A nanobody against a peptidase M15A domain

The site on this peptidase M15A C-terminal domain-containing protein posed a mixed chemical problem. Its helices and loops offered small and greasy side chains, which suit close packing, among charged residues and backbone groups, which need polar partners or water.

The target sequence: MQVTKHFKLSEFACKDGTQVPEKYQGNVAALCLALEHLRARLGSPVVIISGYRTKEYNRRVGGASKSKHLTASAADVRLSGKSPAEVSACLEELIAEGTIPQGGIGVYPSQNFTHYDVRLSKARWDG

The starting nanobody, a VHH of 120 residues: QVQLVETGGGLVQAGGSLRLSCAASGNTFSDYVFGWFRQAPGKQRELVAAIDRNGITAYADSVKGRFTISRDNTKGSVYLQMNSLKPEDTAVYYCAAYNYTRGTGSFSYWGRGTQVTVSS

Residues are numbered sequentially along each chain, not by an antibody scheme. Every structure, gain, loss and tie described here was computed rather than measured.

At the start, the binder's CDR2 lay across the target's L33, E36 and H37, and its Y59 paired backbone to backbone with target V3. In CDR3, Y98 rested on target A30, Y100 on P101 and F107 on G26. Each round applied one or more swaps to the working design, the best so far, and was compared with it.

Round 1 combined Y98F and G103Y in CDR3 and ranked worse. Y98 had packed against target A30, while G103 only grazed target R119 and L120. The variant could not be placed with confidence, leaving it unclear whether the lost hydroxyl or the added ring mattered.

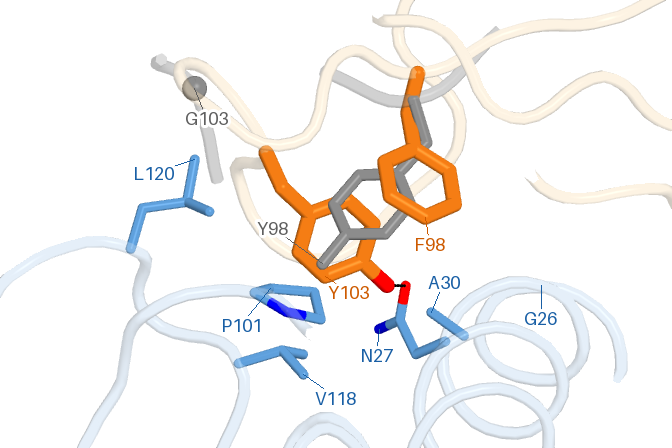
Y98F and G103Y near target A30, V118 and L120, with old side chains gray, new ones orange and target residues blue. Throughout, dashed lines are the polar contacts of just the one model drawn; only those that persist from model to model count as bonds in the text.

Y100H with F107L, in round 2, scored below the working design. These swaps shrank the CDR3 side chains resting on target P101 and G26. Proline and glycine both make good seats for a broad aromatic face, so packing may have suffered, though no reliable pose showed it.

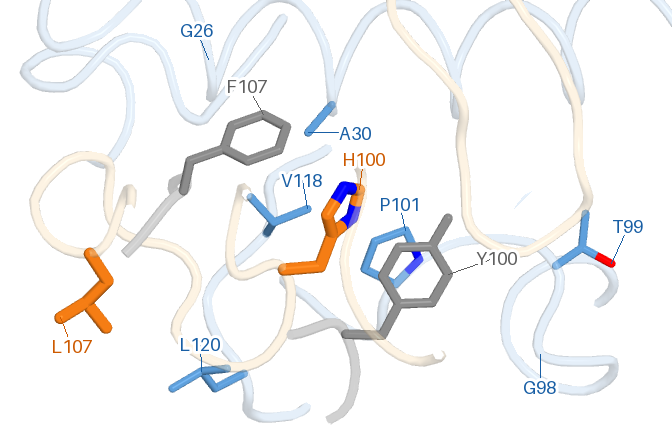
Y100H and F107L with target G26 and P101.

Round 3 made I56F and A58D in CDR2, for a large predicted loss. I56 had sat against target L33, E36 and H37, and A58 against target V3 and T4. The new arrangement was uncertain; the ring may have crowded the helix, or the aspartate may have put charge where a methyl group belonged.

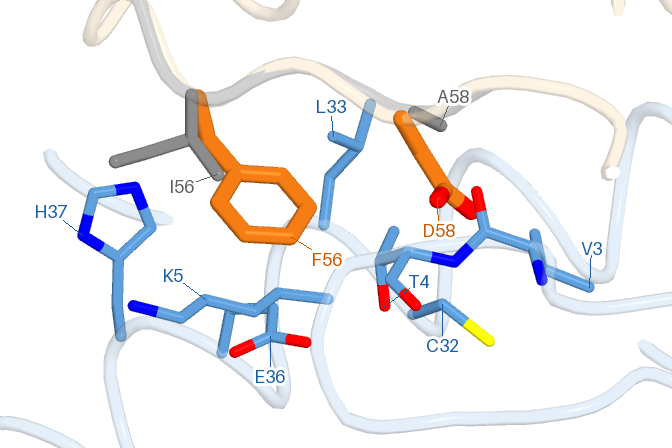
I56F and A58D laid onto the earlier pose, with target V3, T4, L33, E36 and H37.

Round 4 paired Y100V with F107L and was inferior by the score. The rings over target P101 and G26 both became aliphatic, and the binding mode was unresolved. Since F107L was shared with round 2, it could account for both results, whatever occupied position 100.

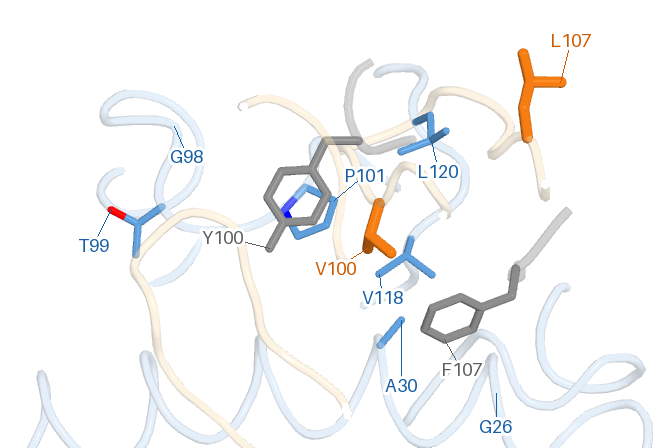
Y100V and F107L laid onto the earlier pose, with target G26 and P101.

T57P, alone in round 5, ranked worse. This CDR2 threonine had only brushed target T4 and L33. Proline removes a backbone NH and restricts the chain, which could have disturbed the neighboring binder residues I56 and A58, but the model was too uncertain to tell.

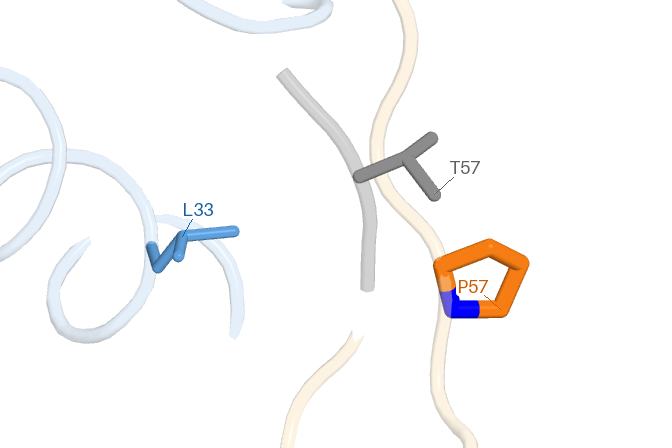
T57P beside target L33.

In round 6, T101F and G103Q together brought a predicted loss. Both original CDR3 residues had lain at the fringe of the interface, near target L120. Larger side chains yielded no dependable pose there, and their effects could not be separated.

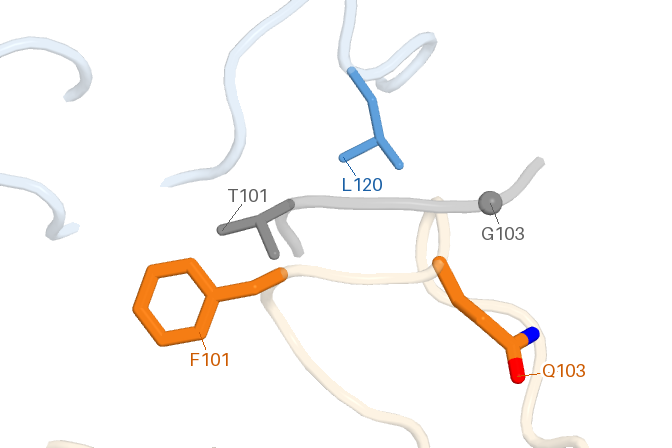
T101F and G103Q near target L120.

Round 7, D52Y with F107E, scored far below the working design. CDR2's D52 had hydrogen-bonded to target H37, and F107 had covered target G26. No trustworthy complex emerged. Trading a compact acceptor for a bulky ring, or a nonpolar face for a charge, could each have been costly.

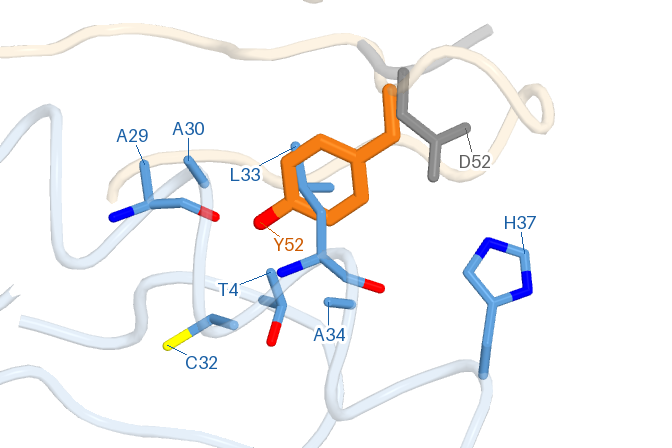
D52Y laid onto the earlier pose, with target A30, L33, A34 and H37.

Round 8 tested F107Y by itself, and it ranked worse. The ring that had lain on target G26 gained only a hydroxyl, yet the placement became doubtful. A snug, nonpolar setting for phenylalanine would fit this result and those with leucine and glutamate.

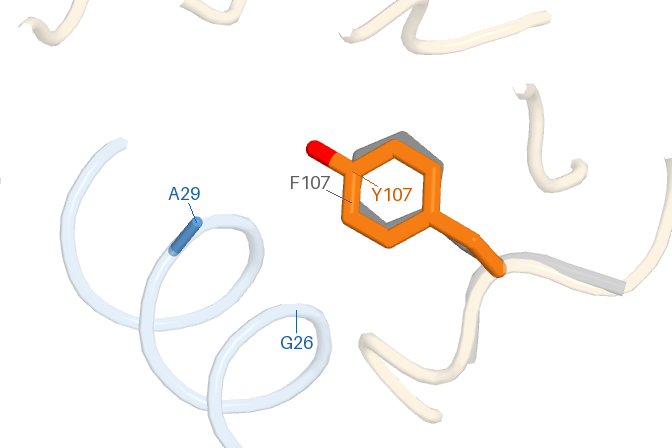
F107Y with target G26 and A29.

A50T and S106L, in round 9, were far inferior by the score. CDR2's A50 had just reached target L33, and CDR3's S106 just reached target N27. Light contact need not mean spare room, and either swap may have caused crowding, although no credible pose was available to check.

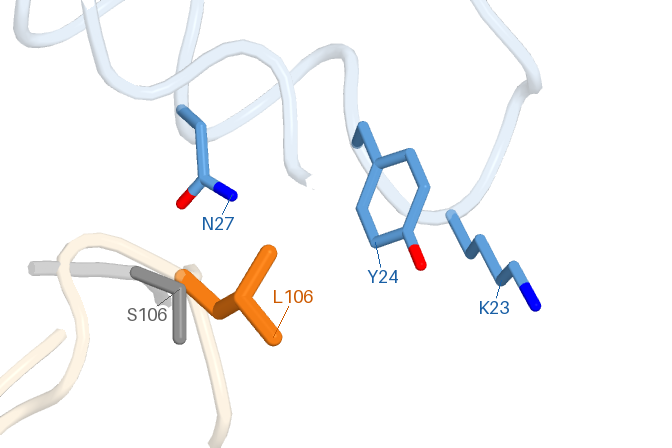
S106L with target K23, Y24 and N27.

Round 10 made G105S, a predicted loss. This CDR3 glycine had skimmed target N27, S73, V118 and L120. The serine variant found no settled position, perhaps because the loop needed glycine's backbone freedom or lacked space for a side chain.

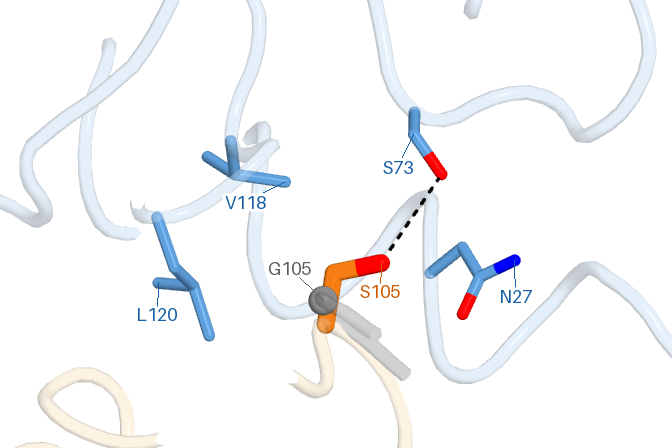
G105S with target N27, S73, V118 and L120.

Round 11 combined T28N and N54R and ranked far better. Position 28, in CDR1, had no lasting target contact before or after. In CDR2, N54 had packed on target H37; R54 kept that contact, packed against and hydrogen-bonded to target T99, and bonded to the backbone of target E97. Arginine's reach and hydrogen-bond donors made it the likelier cause, though it was never tested alone. Both swaps entered the working design.

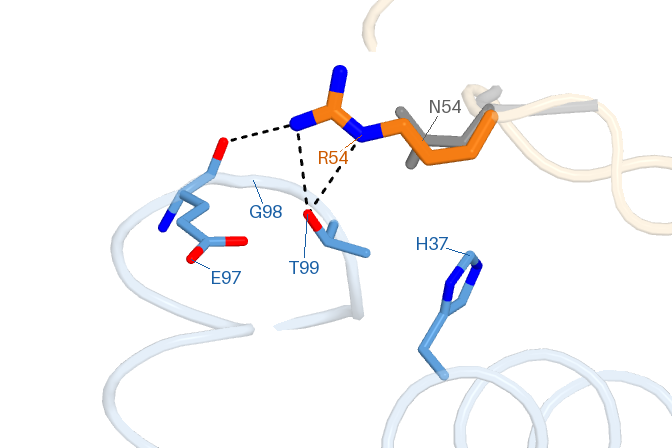
N54R with target H37, E97, G98 and T99.

I56L with S106A, in round 12, gave a large predicted gain. L56 met the same target residues as isoleucine had, L33, E36 and H37, and the binder's A58 now packed on L33 too. Where S106 had grazed target N27, A106 also lightly met A30, V118 and L120. Leucine's different branching may have fitted the helix better, and alanine may have suited its largely nonpolar surroundings. Neither could take sole credit, and both were carried forward.

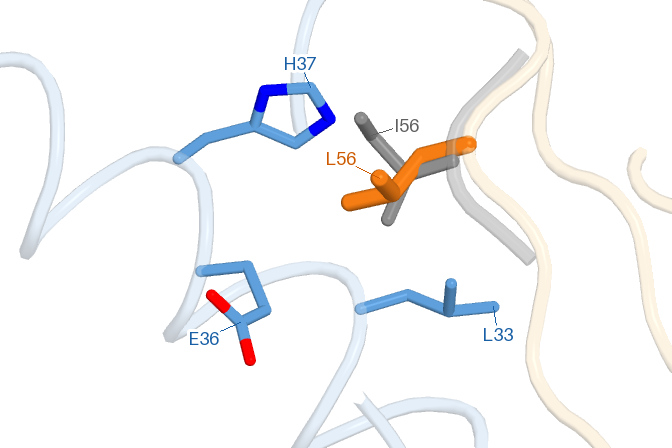
I56L against target L33, E36 and H37.

Y98I scored below the new working design in round 13. Y98 by then spanned target A30 and L120, whereas isoleucine reached only L120. The binder's Y100 also lost its packing and hydrogen bond with target T99, suggesting that the ring at 98 both bridged the surface and supported its own loop.

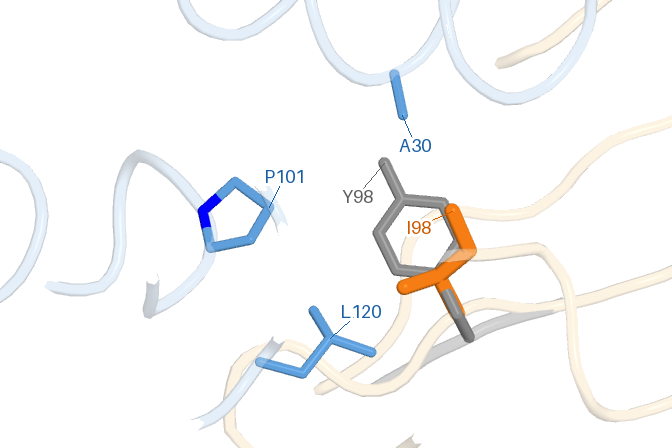
Y98I with target A30, P101 and L120.

Round 14 introduced A50Y and N99F and ranked far worse. The binder's A50 and N99 had made only glancing contact with target L33 and L120, respectively, and the variant lacked a convincing pose. As in round 9, position 50 had grown, hinting at limited room, but each time another swap came with it.

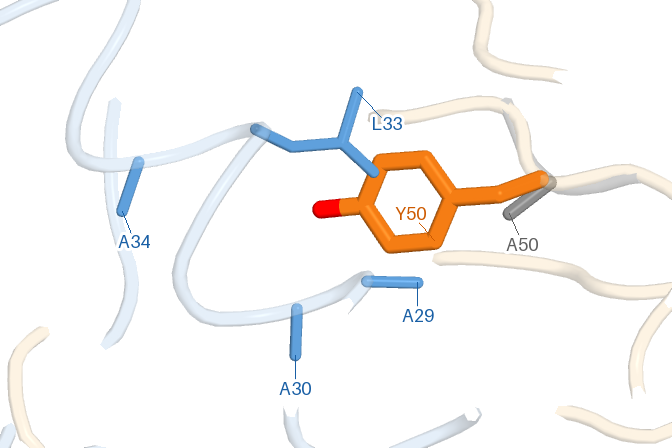
A50Y laid onto the earlier pose, with target A29, A30, L33 and A34.

A106P, in round 15, was superior by the score. Alanine's faint contacts with target N27, A30 and V118 became proper packing, and the binder's framework K64 gained a hydrogen bond to the backbone of target Q2. Proline probably filled a shallow hollow and steadied CDR3, where the longer leucine of round 9 may not have fitted. It joined the working design.

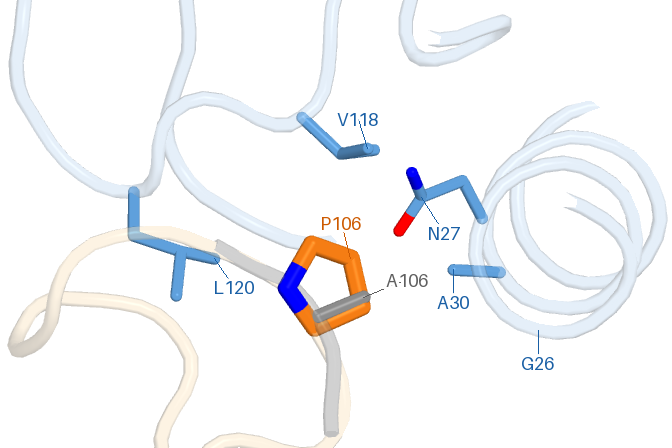
A106P with target N27, A30, V118 and L120.

Round 16 tried G103F, with a predicted loss. In place of glycine's light touch on target R119 and L120, the ring packed on target S121. However, the binder's Y100 lost its backbone hydrogen bond with target Q102, and its P106 came off target N27. The new contact apparently came at the expense of the loop's fit.

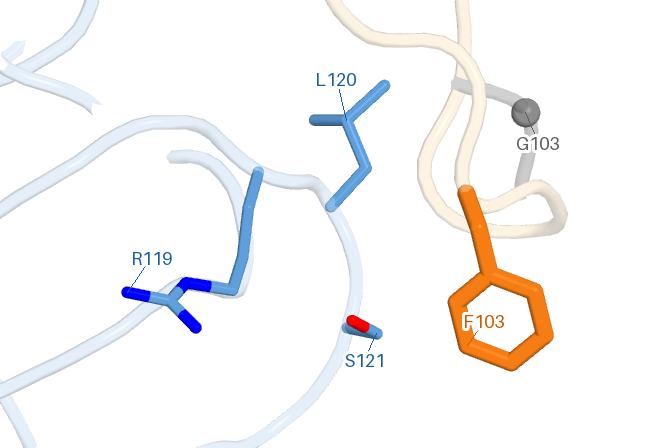
G103F with target R119, L120 and S121.

G103A ranked far worse in round 17. Alanine still grazed target R119 and L120, and now S121 too, so the contacts did not explain the drop. With tyrosine, glutamine and phenylalanine also appearing in lower-ranked variants, a backbone shape that favors glycine seemed the simplest inference.

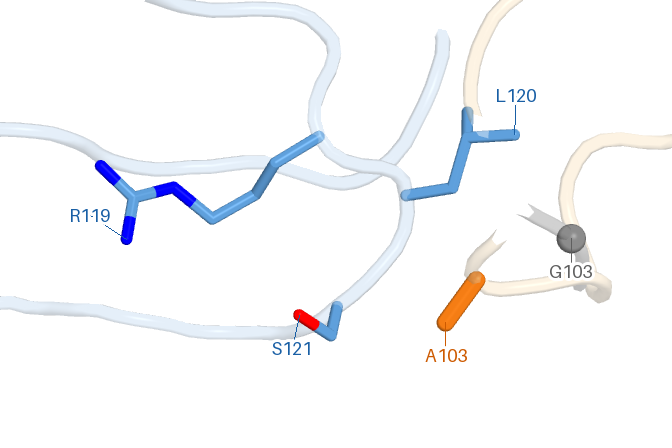
G103A with target R119, L120 and S121.

In round 18, Y100F scored about level with the working design. Phenylalanine kept the packing on target G98, T99, I100 and P101 and the backbone bond to target Q102, losing only the hydrogen bond to the T99 backbone. The hydroxyl therefore seemed to add little, and Y100 stayed.

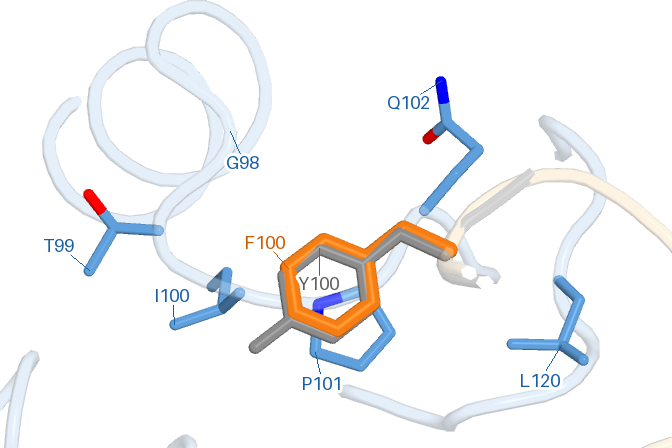
Y100F with target G98, T99, I100, P101 and Q102.

The best design overall came from round 15 and carried T28N, N54R, I56L and A106P, the last by way of S106A. It ranked far better than the start, with a confidently predicted interface.

Its sequence: QVQLVETGGGLVQAGGSLRLSCAASGNNFSDYVFGWFRQAPGKQRELVAAIDRRGLTAYADSVKGRFTISRDNTKGSVYLQMNSLKPEDTAVYYCAAYNYTRGTGPFSYWGRGTQVTVSS

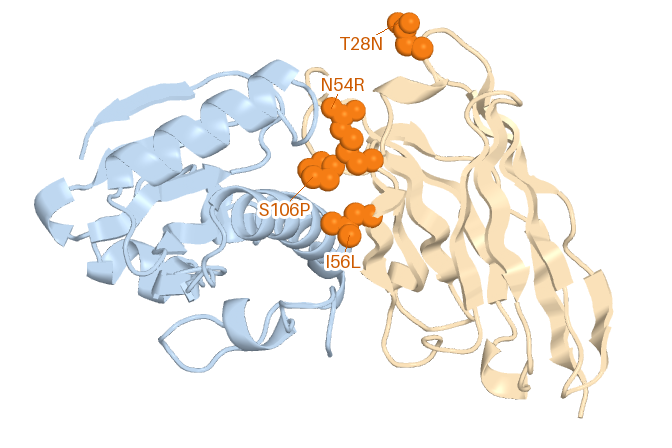
The final complex, with the target pale blue, the binder pale orange and side chains that differ from the start as orange spheres.

For this target, the predictions favored a CDR2 that combined polar reach with aliphatic packing: D52 bonded to target H37, arginine at 54 reaching target E97 and T99, and leucine at 56 against target L33, E36 and H37, though the last two were tested only in paired swaps. The binder's Y59, D61 and K64, never varied, held the target's N-terminal backbone. In CDR3, the predictions favored tyrosine at 98 across target A30 and L120, either tyrosine or phenylalanine at 100 over the loop around target P101, compact proline at 106 against target N27, A30 and V118, and phenylalanine at 107 on target G26.

They argued against replacing the binder's glycines at 103 and 105, putting proline at 57, shrinking the ring at 98 or adding a hydroxyl at 107. Less certainly, because the swaps were paired, they disfavored extra bulk at 50, 52 and 56 and charge at 58 and 107.